The target is a Nudix hydrolase domain-containing protein from the Patescibacteria group, possibly a single domain of it. The binder is a 122-residue nanobody, numbered sequentially rather than by an antibody scheme. All structures and changes in binding here are predictions, not measurements.

Target sequence: MKLPPNSLIASGPVIIEDGRVLLNREQKDTGVTPWMFPGGEVEDFDISLEEACRREVKEEMNLEVEIIRPLRPVMLHENGRVIILIHYLAKRRGEVTPGANIVEWAWHDINQLPANCAPNVYEVVKSLD

Starting nanobody: QVQLVESGGGSVQAGGSLRLSCAASGSTVKFNIMGWYRQAPGKQRELVAAIFITGITNYADFVKGRFTISRDNAKNTVYLQMNSLKPEDTAVYYCKAKDASGRTSGSGPYYWGQGTQVTVSS

Here is the predicted structure of the unmutated complex.
């Protein structure tokens, strides 16, 4: 059995500093995303999920990351498709310079997340500790 | 229609070098990703190297350090410099590219070249 059409795997880091998590919003063909972790679709050109994570955050935020450990994967059901989300707890190196499609980015207090986050943001932040 | 055309394949002795080229024709499509795959007889097609429009590169572990991928965006062309070739590098090498627009809507269109043979003699 195959996943529904347009299902995808995404990879990206979860970066927390001083009780704040790095999130962004991206302009897509379908509109501006909710607040999400940096990251994006794994390509068959990526050699691993870790390298996809590093590539995506470099492209989106101009950051290098040191991956600490994988977090539990999250599965979302969205508009008749499945999205598998691969999260890595990571430390950043460098300063954020948002990529062309990033319309907003910020460090958000993990105890006061914005109301319009993607579901996995709430799930993952709650699961830490 | 976009057509990817490989060149630069051939026969070479072990330790030798080849430079593969892959040019897009019939379009001004801007590719987000370009790369090389290879397939030896009886084996699965496998990634060799990729280069993203951002300049980020990926290399399979078995070729890292011996091969260098590069692209010329003005010519819509990707290159693979292959040094220190070994008999196990013998395969058909395929160019692959992804249209920049396809990623934002889900599965993007991928284009494949016809392949070019690389043969490395011991």
């Amino acid at each position: 059995m195959k996943l529904p059409p347009n299902s995808l795997i995404a990879s990206g880091p979860v970066i927390i500093e001083d009780g704040r998590v790095l999130l962004n919003r991206e302009q897509k063909d379908t509109g501006v995303t909710p607040w999400m972790f940096p990251g994006g679709e794994v390509e068959d050109f990526d050699i691993s999920l870790e390298e996809a994570c590093r590539r995506e955050v470099k492209e989106e935020m101009n950051l290098e990351v040191e991956i600490i450990r994988p977090l539990r994967p999250v599965m979302l059901h969205e508009n008749g498709r499945v999205i598998i989300l691969i999260h890595y707890l990571a430390k950043r190196r460098g300063e954020v310079t948002p990529g062309a499609n990033i319309v907003e980015w910020a460090w958000h207090d993990i105890n006061q997340l914005p109301a319009n986050c993607a579901p996995n943001v709430y799930e993952v932040v709650k699961s830490l500790d | 229609q976009v057509q990817l055309v490989e060149s630069g394949g051939g026969s070479v002795q072990a330790g030798g070098s080849l430079r593969l080229s892959c040019a897009a024709s019939g379009s001004t499509v801007k590719f987000n990703i370009m790369g090389w795959y290879r397939q030896a007889p009886g084996k699965q097609r496998e990634l060799v190297a990729a280069i993203f429009i951002t300049g980020i590169t990926n290399y399979a572990d078995f070729v890292k350090g011996r091969f260098t991928i590069s692209r010329d965006n003005a010519k819509n062309t990707v290159y693979l410099q292959m040094n220190s070739l070994k008999p196990e590098d013998t395969a058909v090498y395929y160019c692959k590219a992804k249209d920049a627009s396809g990623r934002t809507s889900g599965s993007g269109p991928y284009y494949w070249g016809q392949g070019t043979q690389v043969t490395v003699s011991s």

The site spans an acidic target loop, where Glu43 and Asp44 precede Phe45, and a helix carrying Arg55, Lys58 and Glu59. The nanobody's Ile33, Tyr37, Leu47, Ala50, Lys96 and Tyr110 surround Phe45. Its Lys96 and Lys98 form salt bridges with Asp44 and Glu43 respectively, while CDR2 lies against the helix. This starting design is the first baseline, and each trial is compared with the baseline of the moment.

## Trial 1

In complex with the target, the Met34Ala + Ser101Asn variant is predicted to have lower affinity. Position 34 in CDR1 only grazes target Phe45 before and after, and position 101 in CDR3 has no lasting contact either way. The binder's Thr54 loses its hydrogen bond to target Glu59, perhaps because removing methionine's bulk shifts the loops. The baseline stays.

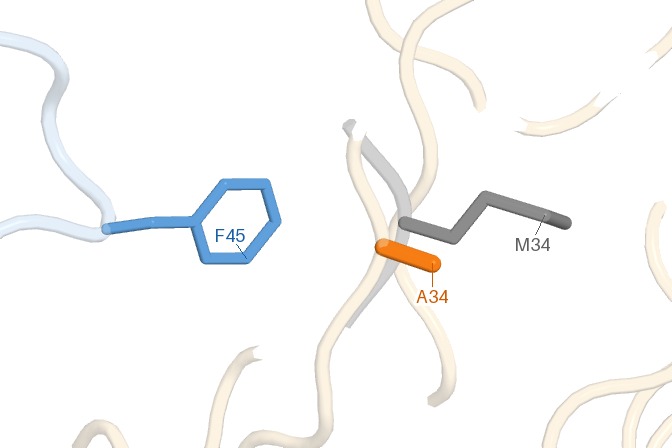
Met34Ala near target Phe45, with the old side chain in gray, the new one in orange and target residues in blue. Each close-up shows one of several predicted models, with close polar atoms joined by dashes; a bond that most other predictions lack is treated as absent in the text.

## Trial 2

For Ala50Thr + Ser101Tyr, predicted binding deteriorates sharply, and no reliable pose emerges. Ala50 in CDR2 sits against target Phe45, where a branched, polar threonine may not fit. Ser101 has no lasting contact to lose, though the tyrosine's effect cannot be separated out.

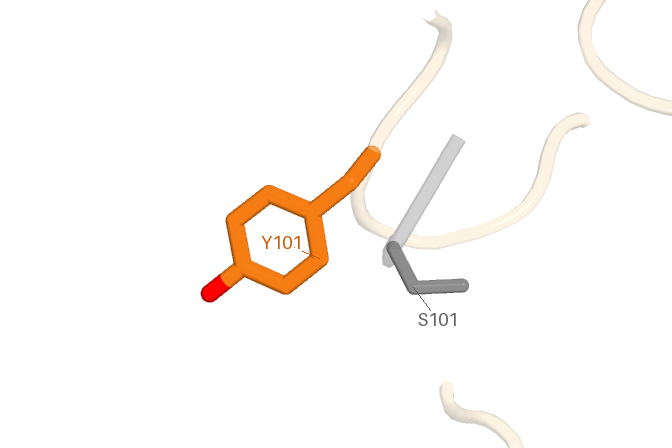
Close-up of Ser101Tyr, with no target residue near enough to draw.

## Trial 3

The thing to know about Ile33Trp + Ala97Met is that it greatly weakens the modelled interaction, leaving the placement uncertain. Ile33 in CDR1 rests on target Glu43 and Phe45, and Ala97 in CDR3 skims Phe45. Both replacements are larger and may crowd that ring.

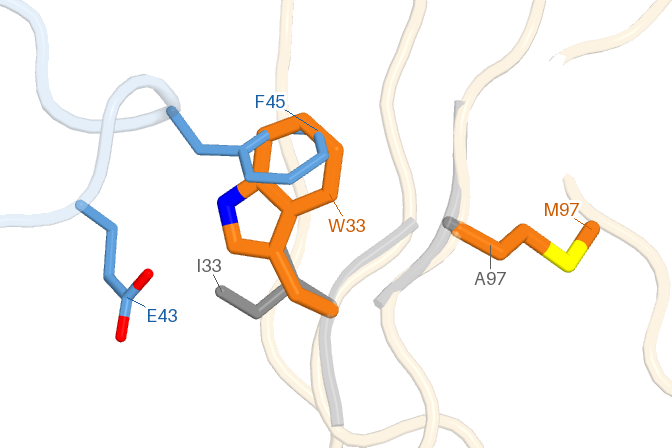
Ile33Trp + Ala97Met beside target Glu43 and Phe45.

## Trial 4

In short, Thr104Ile + Ser105Asn is predicted to be much worse, with no dependable pose. These CDR3 residues do little in the baseline: Thr104 has no stable contact and Ser105 just brushes target Asn6. The contacts do not explain the drop.

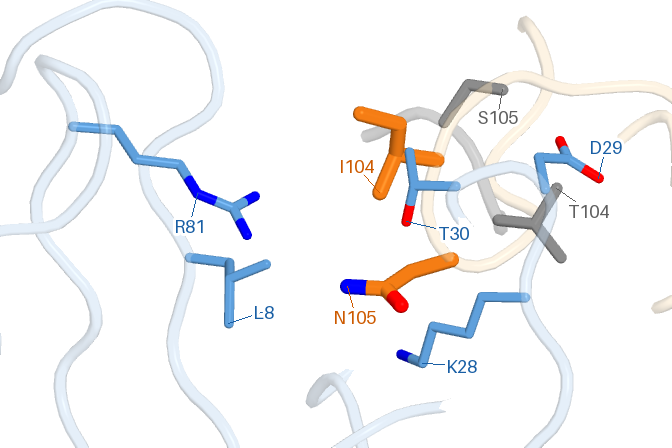
Thr104Ile + Ser105Asn with target Leu8, Lys28 and Arg81.

## Trial 5

Phe52Lys + Lys96Phe is computed to be a strongly affinity-reducing change, with no settled complex. In CDR2, a lysine replaces the ring lying against target Arg55 and may be repelled by it. In CDR3, phenylalanine cannot reproduce Lys96's salt bridge to target Asp44. Either could be responsible.

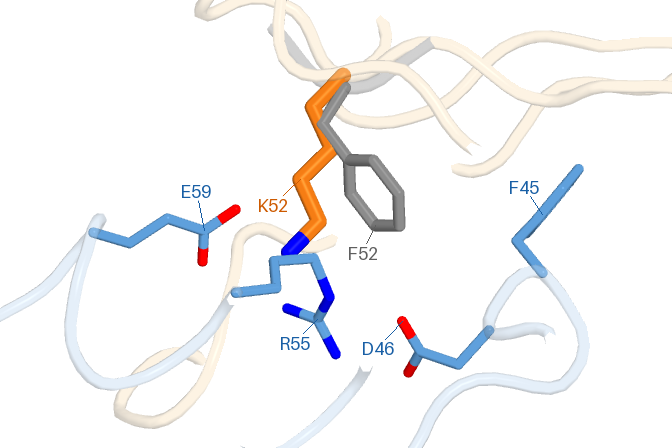
Phe52Lys with target Phe45, Asp46, Arg55 and Glu59.

## Trial 6

For Phe52Glu + Asn58Tyr, binding probably persists about unchanged, though in a different pose. Glu52 still lies against target Arg55 and adds a salt bridge to it. Also in CDR2, Tyr58 trades asparagine's hydrogen bond to the target's Phe45 backbone for packing against Phe45 and Arg55. Gains and losses may cancel, and neither mutation is kept.

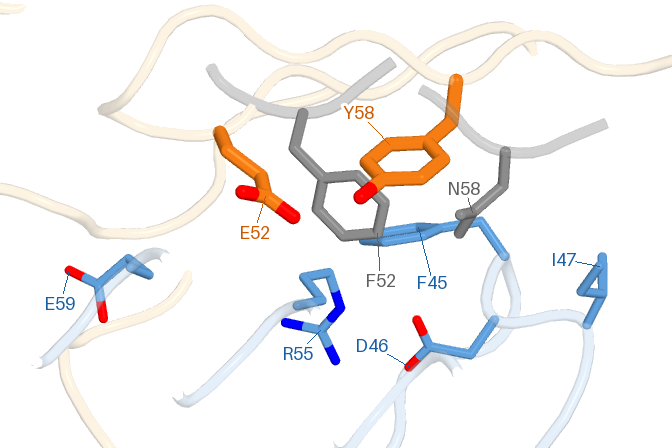
Phe52Glu + Asn58Tyr with target Phe45, Ile47 and Arg55.

## Trial 7

Gly35Asp + Ser105Asp severely weakens the predicted interaction, and the nanobody finds no clear placement. Gly35 in CDR1 lies at the edge of target Phe45, so any side chain there may lack room, and a charge would be costly to bury. Position 105 gives up a serine that only grazes target Asn6.

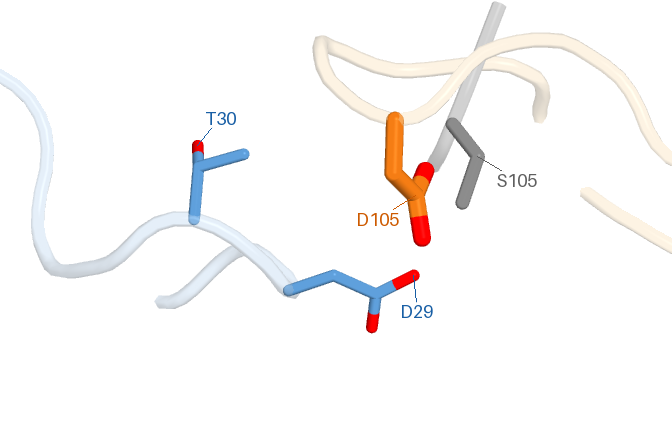
Ser105Asp near target Asp29 and Thr30.

## Trial 8

The computed verdict on Gly35Arg + Tyr110Ser is far worse, without a trustworthy pose. Position 35 now fares badly with either charge, which suggests a problem of space. However, serine also removes CDR3's Tyr110, which covers target Phe45 and hydrogen-bonds to Glu43.

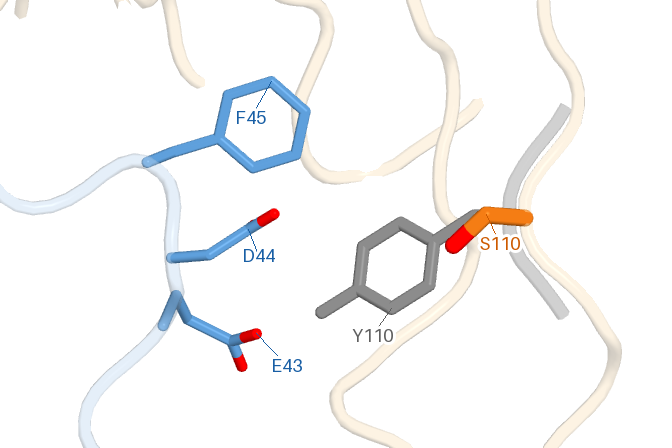
Tyr110Ser with target Glu43, Asp44 and Phe45.

## Trial 9

In the modelled complex, Phe52Tyr + Arg103Lys is a roughly affinity-neutral change. Tyr52 stays against target Arg55 and gains a hydrogen bond to Asp46, but framework Tyr37 loses its bond to the target's Asp44 backbone. In CDR3, Lys103 drops arginine's faint contact with target Glu41. The baseline is unchanged.

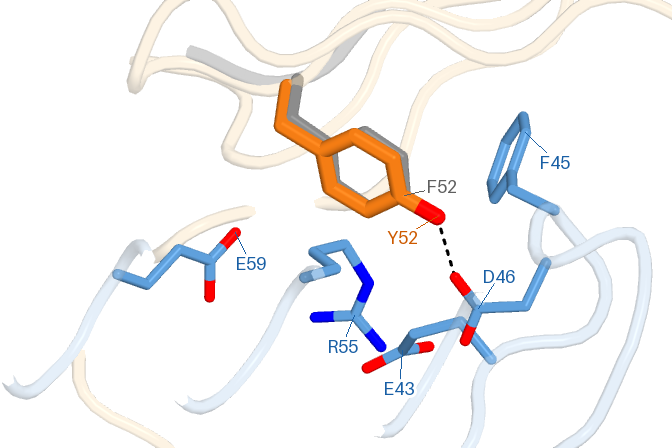
Phe52Tyr with target Phe45, Asp46 and Arg55.

## Trial 10

For Ala50Lys + Gly106Thr, binding is expected to deteriorate steeply, and the pose is unresolved. A long, charged side chain at 50 probably suits target Phe45 poorly, again suggesting a tight space. Gly106 in CDR3 only skims target Glu41, but threonine could restrict the loop's backbone.

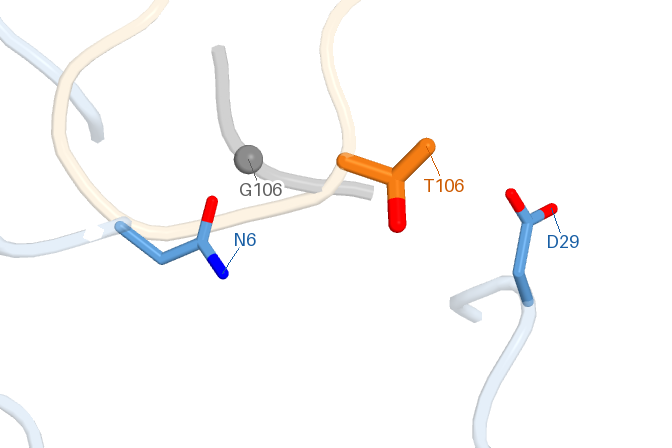
Gly106Thr near target Asn6 and Asp29.

## Trial 11

What matters about Phe52Thr + Tyr110Asn is that it weakens the predicted interaction. The pose shifts, and Thr52 leaves target Arg55 to touch and hydrogen-bond with Glu59. Asn110 retains neither of tyrosine's contacts, with target Glu43 and Phe45. The new bond apparently cannot make up for the lost aromatic packing.

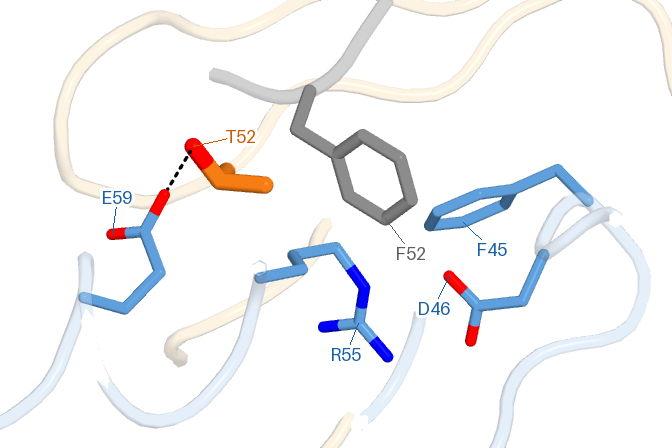
Phe52Thr with target Arg55 and Glu59.

## Trial 12

Summed up, Phe52Tyr + Tyr110Thr is predicted to be far worse, with no convincing pose. Tyr52 is tolerated in trial 9, so suspicion falls on Thr110, which is probably too short to cover target Phe45 or reach Glu43.

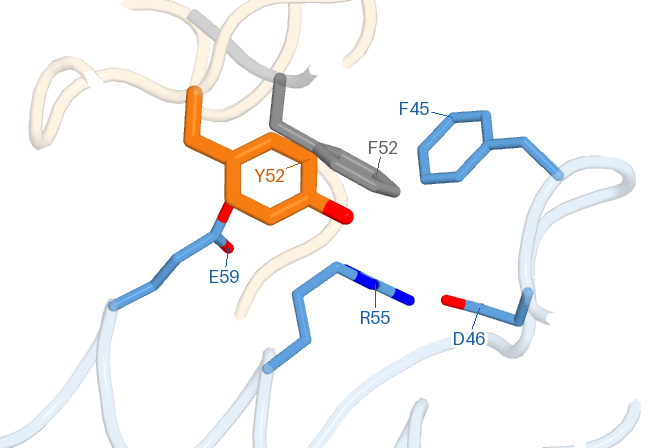
Phe52Tyr with target Asp46, Arg55 and Glu59.

## Trial 13

Asn58Tyr + Lys96Ser is a strongly affinity-reducing change in the prediction, and the complex is ill defined. Tyr58 gives up the hydrogen bond to the target's Phe45 backbone, but is tolerated in trial 6. The likelier cause is Ser96, which lacks both lysine's charge for target Asp44 and its length for packing against Phe45.

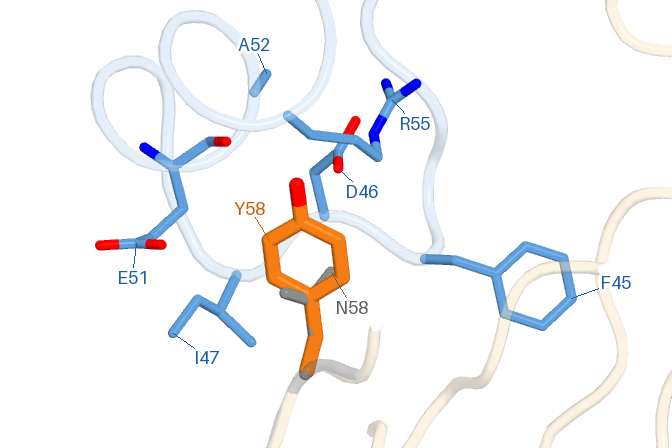
Asn58Tyr with target Phe45, Ile47 and Arg55.

## Trial 14

For Lys96Arg + Tyr110Phe, modelled binding falls steeply, with no reliable placement. Both mutations are conservative. Arginine keeps the charge facing target Asp44 but is bulkier, while phenylalanine keeps the ring but lacks the hydroxyl for target Glu43. Exact shape may matter at either position.

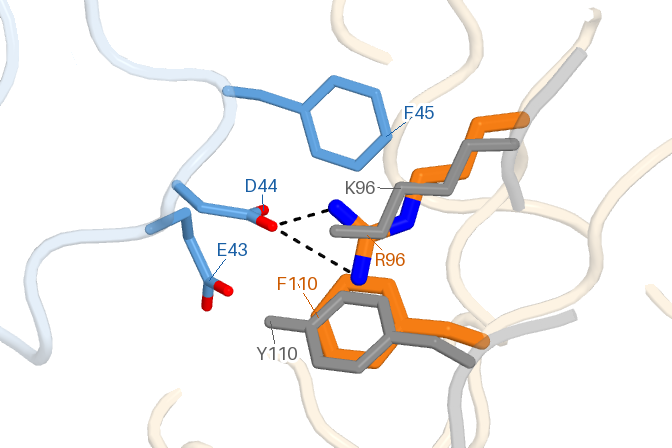
Lys96Arg + Tyr110Phe with target Glu43, Asp44 and Phe45.

## Trial 15

Tyr59Met + Ser107Thr leaves the predicted interaction essentially alone. Position 59 in CDR2 grazes target Ile47 with either side chain, and position 107 in CDR3 swaps a faint contact with target Asn6 for one with Glu41. Both seem too peripheral to matter, and neither is kept.

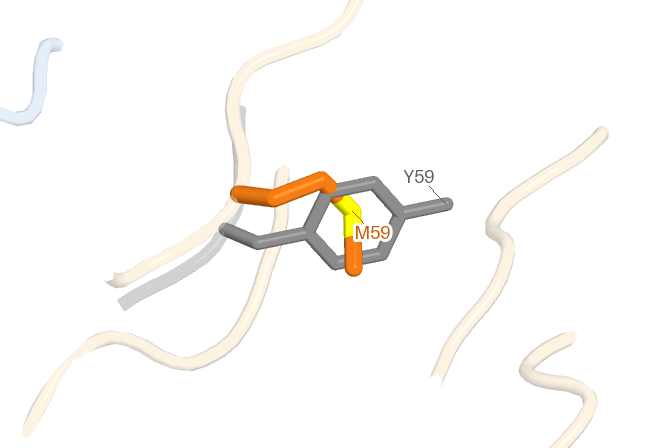
Close-up of Tyr59Met, with no target residue near enough to draw.

## Trial 16

In a word, Thr104Asp + Ser107Asp is predicted to be better. Where threonine has no stable contact, Asp104 forms a salt bridge with target Lys28 and backbone hydrogen bonds with Glu41 and Arg81, despite lying near the like charges of Glu26 and Glu41. Asp107 turns a glancing contact with target Asn6 into a hydrogen bond to its backbone.

The binder's Lys98 and Arg103 also gain salt bridges, to target Glu41 and Glu26 respectively. Together the aspartates appear to anchor a loose stretch of CDR3, and this variant becomes the baseline.

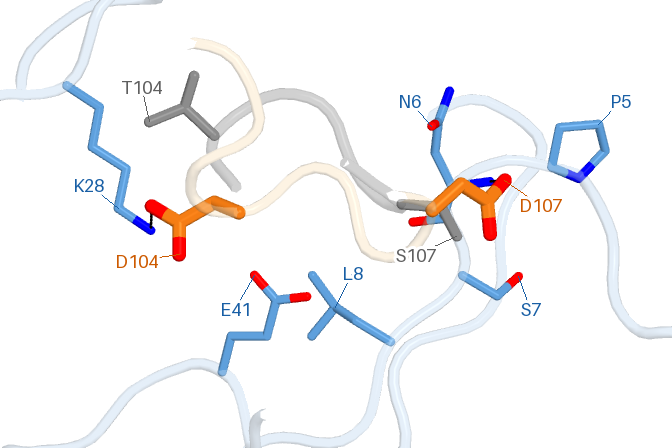
Thr104Asp + Ser107Asp with target Asn6, Lys28 and Glu41.

## Trial 17

Asp104Ala + Ser105Tyr is computed to reduce affinity greatly, leaving no dependable pose. Alanine cannot keep the salt bridge to target Lys28. Ser105 lightly touches target Asn6, Glu41 and Arg81, where a tyrosine may be too large. The baseline keeps Asp104 and Ser105.

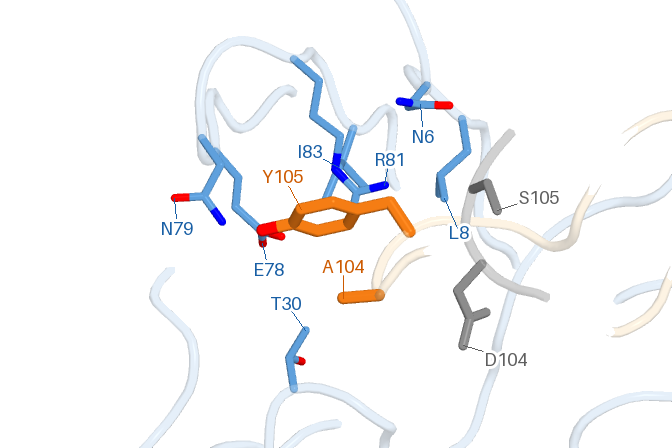
Asp104Ala + Ser105Tyr with target Asn6, Leu8 and Arg81.

## Trial 18

For Asn32Arg + Phe52Trp, binding probably improves. In CDR1, Arg32 replaces a residue without lasting contacts and forms a salt bridge with target Glu43, although it also approaches the like-charged Arg55. In the current baseline, Phe52 lies against target Glu43, Phe45 and Arg55, and the larger tryptophan extends this to Asp46. Either mutation may contribute, and both are kept.

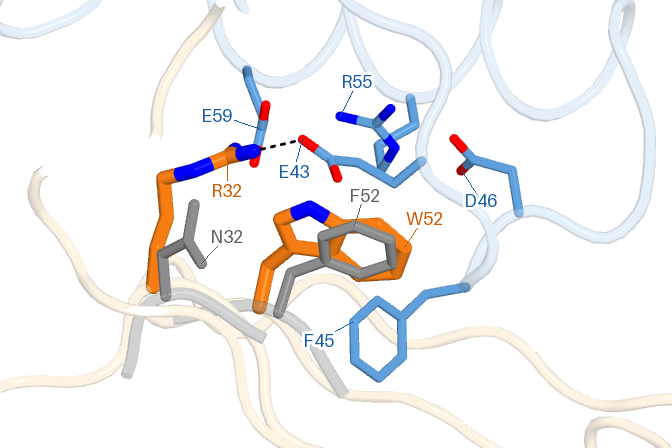
Asn32Arg + Phe52Trp with target Glu43, Phe45, Asp46 and Arg55.

## The resulting design

The best design carries Asn32Arg + Phe52Trp + Thr104Asp + Ser107Asp. It is predicted to bind far better than the start, with a confidently modelled interface.

Final nanobody: QVQLVESGGGSVQAGGSLRLSCAASGSTVKFRIMGWYRQAPGKQRELVAAIWITGITNYADFVKGRFTISRDNAKNTVYLQMNSLKPEDTAVYYCKAKDASGRDSGDGPYYWGQGTQVTVSS

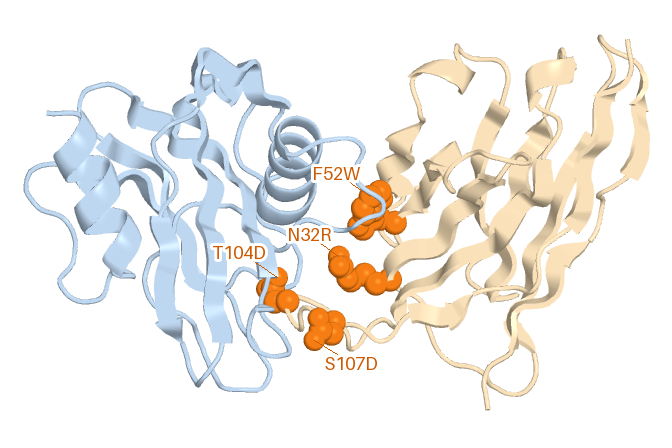
The final complex, with the target in pale blue, the binder in pale orange and side chains that differ from the start as orange spheres.

## What the predictions favor

Mutations are tested only in pairs, so preferences at single positions are inferences. The predictions favor a snug enclosure for target Phe45, built from the binder's Ile33, Tyr37, Leu47, Ala50, Lys96, Tyr110 and a large aromatic at 52. Asn58 holds the Phe45 backbone, while Thr54 and Ile56 meet the target helix.

Around this core, they favor complementary charges. The binder's Lys96 pairs with target Asp44, Lys98 with Glu41 and Glu43, Arg32 with Glu43, and Arg103 with Glu26. Acidic residues have a place too, with Asp104 facing target Lys28 and Asp107 bonding to the Asn6 backbone.

Avoid enlarging Ile33, Gly35, Ala50 or Ser105, and avoid replacing Lys96 or Tyr110, even conservatively. Every variant tried with such a change has weaker predicted binding.